# Fitting a minibinder to a Haloferax transcriptional regulator

This site on a DNA-binding transcriptional regulator from Haloferax posed a problem of mixed chemistry. A helix exposed leucine, proline and tyrosine among charged residues, while neighbouring strands carried arginines and a histidine. A 94-residue minibinder had to cover the nonpolar patch while accommodating the charges around it.

Target sequence: MDGRASSDELLDILGDTESRALLVALRRESRTAKELGETLDLSLPTVYRRLDRLCECGLVSSATEVRDDGTHRRRYDCDFDETVVSLSTEGFRTEVRSTPTLSSERAETGTD

Starting binder sequence: SDKVFLDLFPKVEDFVRSLGGDFNKKTADQALKIIFSHLEENGVEVPGKDKKLITKKMRKIFSIYAGSKEIEDALDDIMYLIYKTLAKYDPAFN

Computed backbone of the complex, before any changes:
């Protein structure tokens, strides 16, 4: 991962108030873009644009929920644990950290 | 600018809701006519090969929802397709 280009984009998106509100809402539960727009009083283009950027930065993921009748909805999730910002002589670096739900938690609790 | 999207969305929504769940190839092509006419009127140029791809995607959406009463899910898929189209072909949209 190219840390300099990715770091600038990630810092920019985290500086955006509407993007932070999207992240908080998604931390509570997965949602569709329409649900996010309704909850946050944002237009759909605004929501889609921010979600695309958040996905590109690795802060949000999307998946298609397939229902029993074969219809589907695109849902978004936010399940990263933290973002670390560091400064060196080469500039700012960012790292998005996620705890793998299976491997990390099992290692702590199971003493495997 | 979001003007092209915001002007287009109500037209497509009104059309889709008027269908009463009648999702088929003919009604997919009618929705596409609304979309492409609106894009042309607003100077948004879509290459012919990409129009074919967009047409295939819309027909697939309508095929998925054929016989379904889930109008809102169909609208969600249609809106996402419109969003992606404008994000790619309308420089003012980004």

All structures and outcomes here were computed, and none was tested by experiment. Each variant was compared with the parent sequence, meaning the best design up to that point. Substitutions always refer to the binder.

## Helix 4 and its flanking loops

The variant p.Asp76Ala came out far behind in the prediction. In binder helix 4, Asp76 had only grazed target Lys34 and Tyr48, yet with alanine no reliable complex was modelled. Those faint contacts did not explain so large a loss.

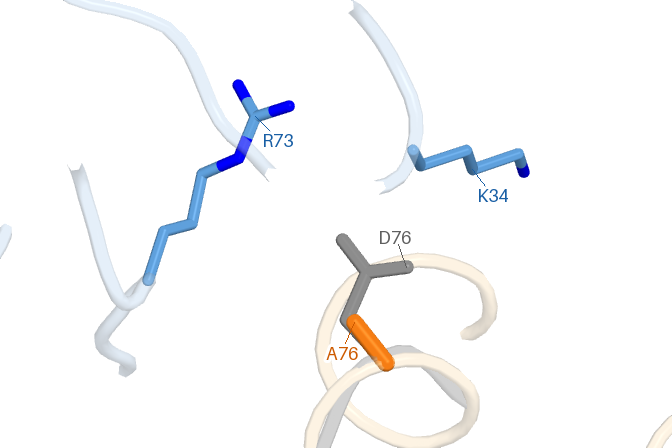
The p.Asp76Ala substitution is overlaid on the parent pose near target Lys34 and Arg73, with the old side chain gray, the new one orange and target residues blue. Each close-up shows one of several predicted models, with close polar atoms joined by dashes; the description keeps to bonds found in a majority of the models.

With p.Glu70Arg, the prediction was about level, and the parent sequence was retained. Binder loop residue Glu70 had formed a salt bridge with target Arg67 while lying near the like-charged Asp69. Arginine reversed this arrangement, pairing with Asp69 and resting against the positive Arg67, while binder Ile64 gained contact with target Thr71. Either charge met one attraction and one repulsion, which may explain the tie.

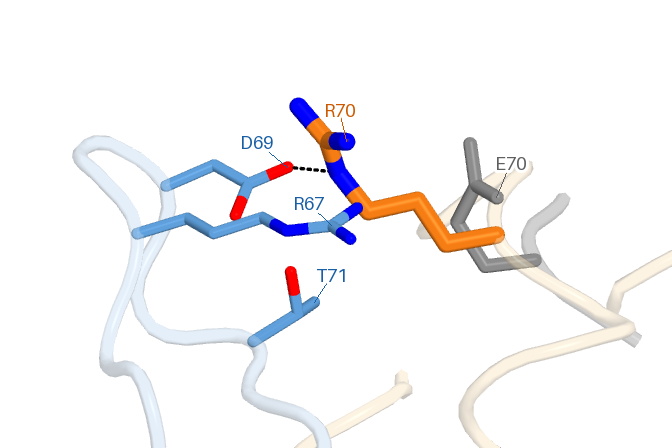
Target Arg67, Asp69 and Thr71 are shown around p.Glu70Arg.

Combining p.Glu70Arg + p.Tyr80Asp + p.Phe93Gln put the design far behind, without a dependable predicted placement. Binder Tyr80 in helix 4 had lain against target Tyr48 and Arg74, and Phe93 in the binder's terminal loop had covered target Pro45. Since p.Glu70Arg alone was neutral, losing one or both rings was the likelier cause.

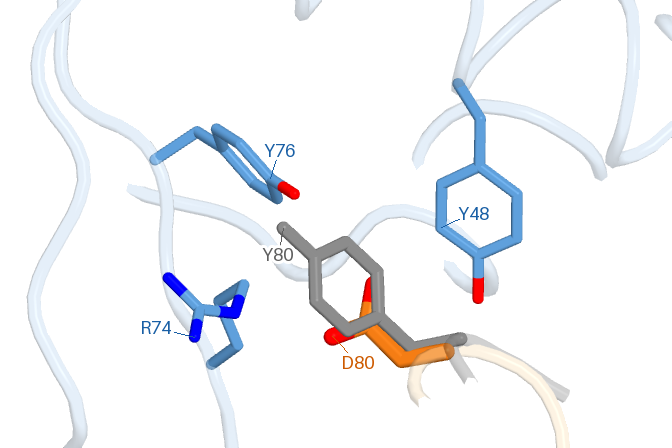
The p.Tyr80Asp substitution is laid onto the parent pose beside target Tyr48, Arg74 and Tyr76.

The helix 4 variant p.Asp73Leu + p.Asp76Glu + p.Tyr83Arg trailed by a wide margin. Binder Asp73 had paired with target Arg67 and touched Arg73, while binder Tyr83 had contacted target Tyr48 and Arg49 and hydrogen-bonded to Asp52. A new arginine near Arg49 might have been repelled, but no trustworthy complex emerged and the three effects could not be separated.

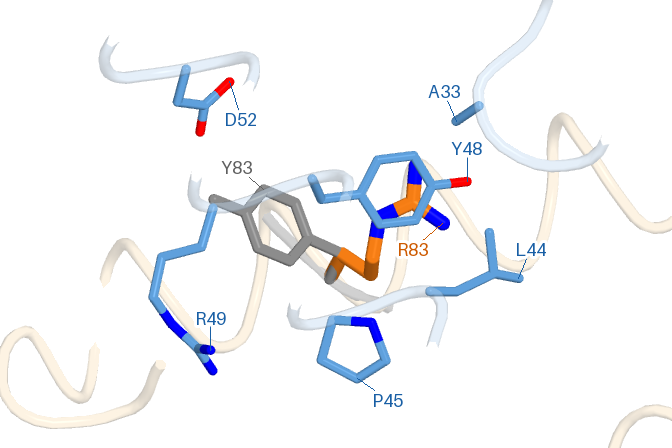
On the parent pose, p.Tyr83Arg appears with target Pro45, Tyr48, Arg49 and Asp52.

On its own, p.Tyr80Gln fell far behind in the prediction, leaving the binder's placement uncertain. Glutamine can form hydrogen bonds but lacks the broad ring that had met target Tyr48 and Arg74. This suggested that aromatic packing mattered at position 80.

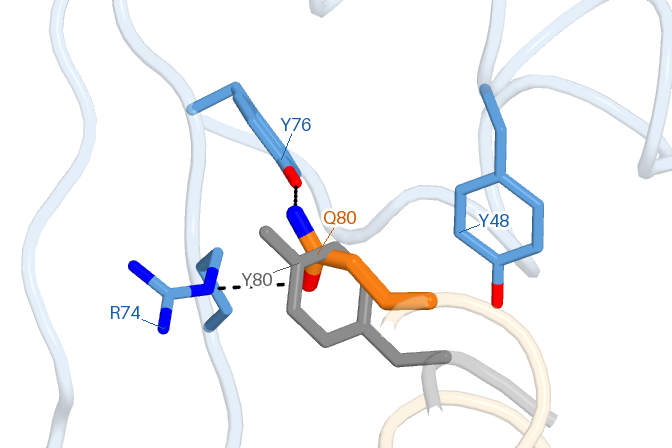
Target Tyr48, Arg74 and Tyr76 are drawn with p.Tyr80Gln.

The variant p.Met79Gly + p.Tyr83Met + p.Phe93Trp came out behind. Binder Met83 kept contact with target Tyr48 but lost Arg49 and Asp52, and binder Asp73 no longer leaned on target Arg73. There were gains too: binder Trp93 still covered target Pro45 while adding packing and a backbone hydrogen bond to Arg49, and binder Phe5 reached target Tyr48. Position 79 made little contact before or after, though glycine may have loosened helix 4.

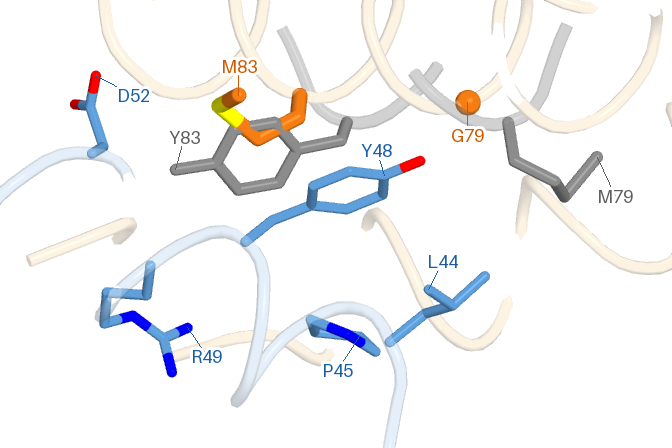
The p.Tyr83Met and p.Met79Gly substitutions are shown near target Leu44, Pro45, Tyr48, Arg49 and Asp52.

For p.Asp76Tyr, the predicted result lay far behind the parent sequence. A small acid that skimmed target Lys34 and Tyr48 became a bulky ring, and the binder could not be placed reliably. Because alanine had also fared badly, the missing carboxylate seemed a better common explanation than crowding alone.

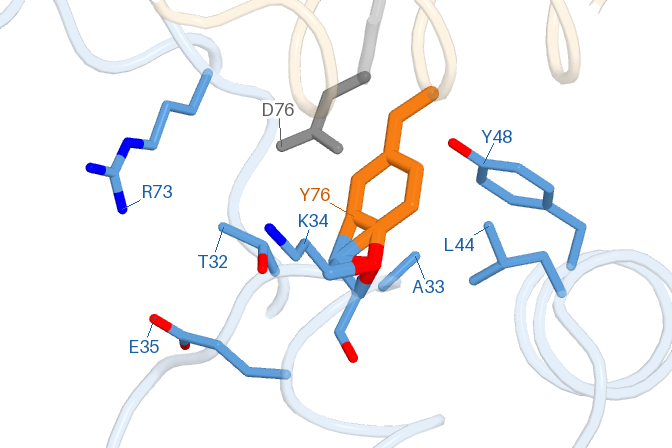
The p.Asp76Tyr substitution is shown among target Ala33, Lys34, Leu44, Tyr48 and Arg73.

## Helices 3 and 4 beside the target's strands

The combination p.Tyr65Ser + p.Tyr80Glu + p.Phe93Gln finished far behind, with no credible binding geometry. Tyr65 in binder helix 3 had touched target Thr71 and hydrogen-bonded to the backbone of His72. The rings facing target Tyr48, Arg74 and Pro45 were removed as well, so no single substitution could be blamed.

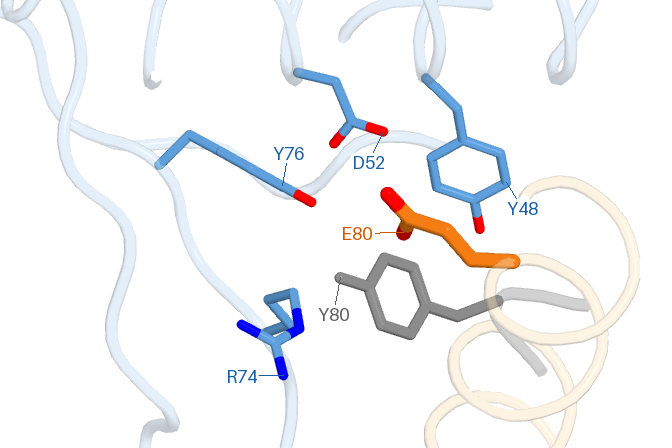
An overlay on the parent pose shows p.Tyr80Glu with target Tyr48, Asp52, Arg74 and Tyr76.

The substitution p.Asp73Ala came out roughly even and was not carried forward. Alanine gave up the salt bridge to target Arg67 but still rested on Arg73. That ion pair appeared dispensable, perhaps because water competes well for charges at a protein's surface.

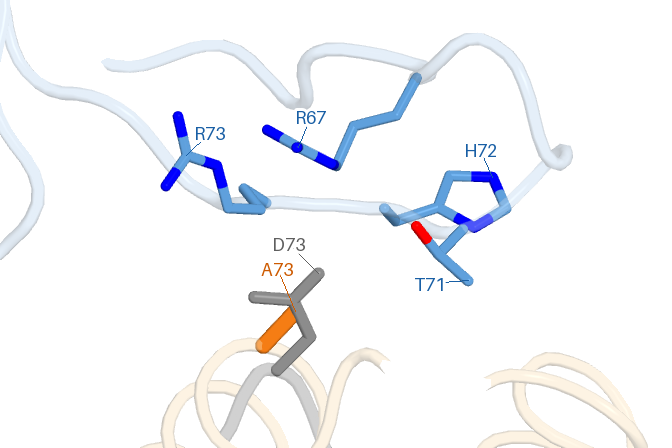
Target Arg67, Thr71, His72 and Arg73 accompany p.Asp73Ala.

With p.Asp76Trp, the design dropped far behind in the prediction. The light contacts with target Lys34 and Tyr48 gave way to an unresolved complex. Small and large uncharged replacements had now fared alike, strengthening the inference that aspartate's own chemistry was needed.

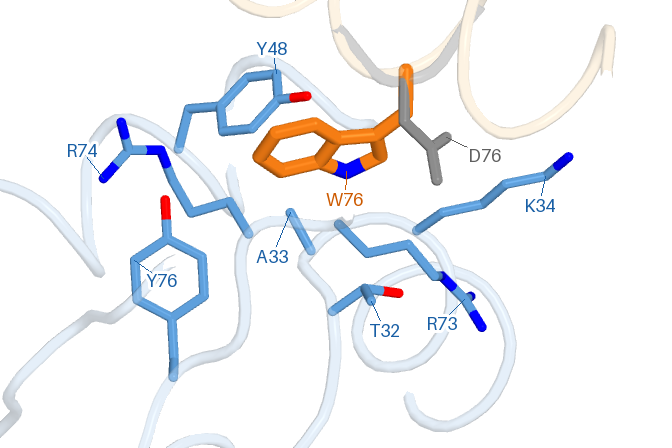
The p.Asp76Trp substitution is placed on the parent pose near target Lys34, Tyr48, Arg73 and Arg74.

The variant p.Tyr65His came out far ahead in the prediction and became the parent sequence. Histidine packed directly against target His72, replacing tyrosine's contact with Thr71 and its hydrogen bond to the His72 backbone. Binder Glu70 also lost both its salt bridge to target Arg67 and its unfavorable closeness to Asp69. The smaller ring may have seated helix 3 more comfortably, although the contacts alone did not account for the size of the gain.

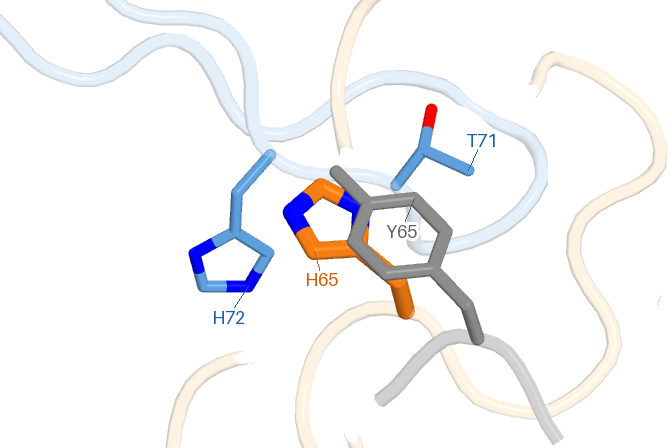
The p.Tyr65His substitution is shown beside target Thr71 and His72.

## Contacts along the target's helix

Made on the His65 parent sequence, p.Phe5Ile landed far behind. Phe5 in binder helix 1 had spanned target Leu44, Pro45 and Tyr48, whereas isoleucine held no lasting contact. Binder Asp2 lost target Pro45 and Arg49, and binder Tyr80 lost the hydrogen bond it had by then formed with target Asp52. New contacts from binder Phe9 to target Pro45, and from binder Ile64 and His65 to target Thr71, did not compensate. The shorter, branched side chain probably could not reach across the nonpolar patch.

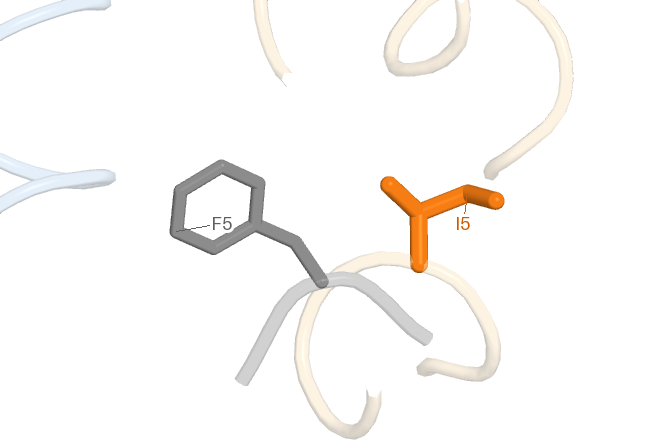
The p.Phe5Ile substitution is shown with the parent binder laid onto the new pose and no target residue near enough to draw.

The prediction placed p.Tyr80Ala far behind the parent sequence. Alanine removed the ring that met target Tyr48 and Arg74, along with the group bonded to Asp52, and no convincing complex remained. As with glutamine, the result pointed to a need for tyrosine's large, flat side chain.

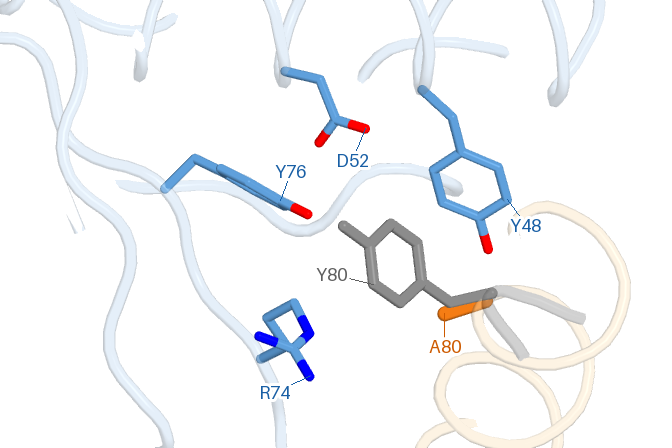
Target Tyr48, Asp52, Arg74 and Tyr76 surround p.Tyr80Ala, overlaid on the parent pose.

Together, p.Glu72Asn + p.Asp76Pro + p.Tyr83His came out far behind and yielded no reliable placement. In this parent sequence, binder Glu72 had paired with target Lys34, and binder Asp76 had made hydrogen bonds to target Tyr48. Binder Tyr83 had lain against target Tyr48 and Arg49 while bonding to Asp52. All these interactions were put at risk, and proline could also have distorted helix 4.

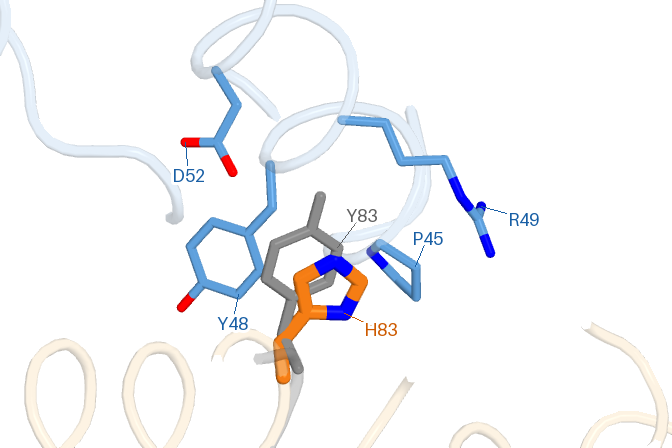
The p.Tyr83His substitution is set on the parent pose with target Pro45, Tyr48, Arg49 and Asp52.

## The charged margins of the interface

With p.Asp77Tyr, the design moved ahead in the prediction, and Tyr77 joined His65 in the parent sequence. Asp77 in binder helix 4 had made no persistent contact. Tyrosine lay against target His72, Arg73 and Arg74 and hydrogen-bonded to the Arg74 backbone, while binder Ile64 and His65 gained contact with target Thr71. The strand seemed to suit a side chain offering both a flat surface and a polar tip.

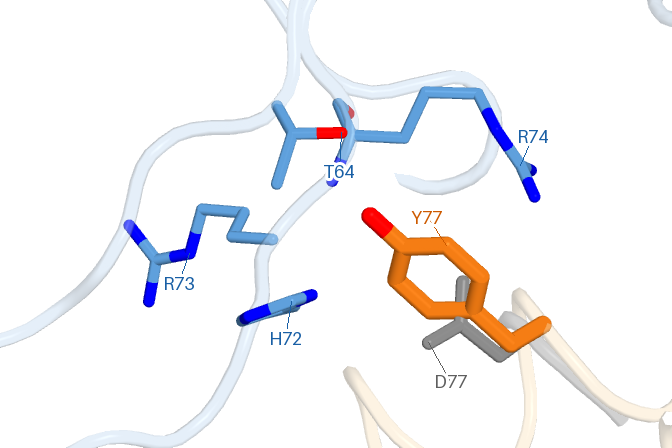
Target Thr64, His72, Arg73 and Arg74 are drawn around p.Asp77Tyr.

The variant p.Phe9Gln + p.Lys33Asp + p.Glu72Asp came out ahead, and all three substitutions were kept. Position 9 in binder helix 1 only brushed target Leu44 before and after, and position 33 in helix 2 had no stable target contact in either form. The shorter Asp72 preserved the packing and salt bridge with target Lys34. Elsewhere, binder Met79 settled onto target Leu44, while binder Phe5 lost target Tyr48. These modest shifts neither explained the gain nor singled out one substitution.

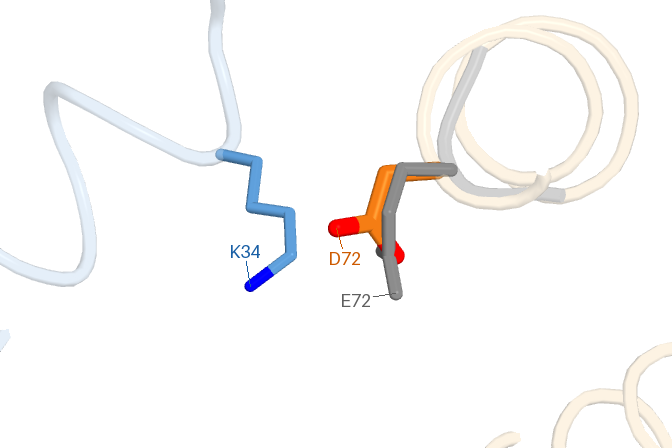
The p.Glu72Asp substitution is shown with target Lys34.

## The whole interface

The best design carried p.Phe9Gln + p.Lys33Asp + p.Tyr65His + p.Glu72Asp + p.Asp77Tyr. It came out far ahead of the starting sequence in the prediction, with a confidently modelled interface.

Final binder sequence: SDKVFLDLQPKVEDFVRSLGGDFNKKTADQALDIIFSHLEENGVEVPGKDKKLITKKMRKIFSIHAGSKEIDDALDYIMYLIYKTLAKYDPAFN

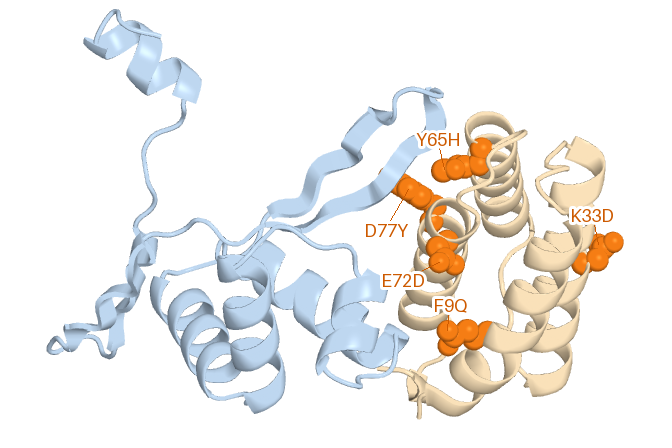
The whole final complex is shown with the target pale blue, the binder pale orange and side chains that differ from the start as orange spheres.

The predictions favored aromatic cover for the target's helix: binder Phe5 over target Leu44 and Pro45, and binder Tyr80 against target Tyr48, Asp52 and Arg74. They also favored aspartate at binder position 76, which in the final model hydrogen-bonded to target Tyr48 and paired with Arg74. Binder Tyr83 and Phe93 extended the aromatic cover, although neither was tested alone.

Along the target's strands, the preferred binder residues were histidine at 65 and tyrosine at 77, both against target His72. An acid at binder position 72 kept the pairing with target Lys34, whereas the charges at binder positions 70 and 73 mattered little in the starting design. The changes to avoid, on these predictions, were trading the rings at 5 or 80 for smaller side chains and replacing Asp76. Glycine or proline within helix 4 also looked unfavorable, though that evidence came only from combined substitutions.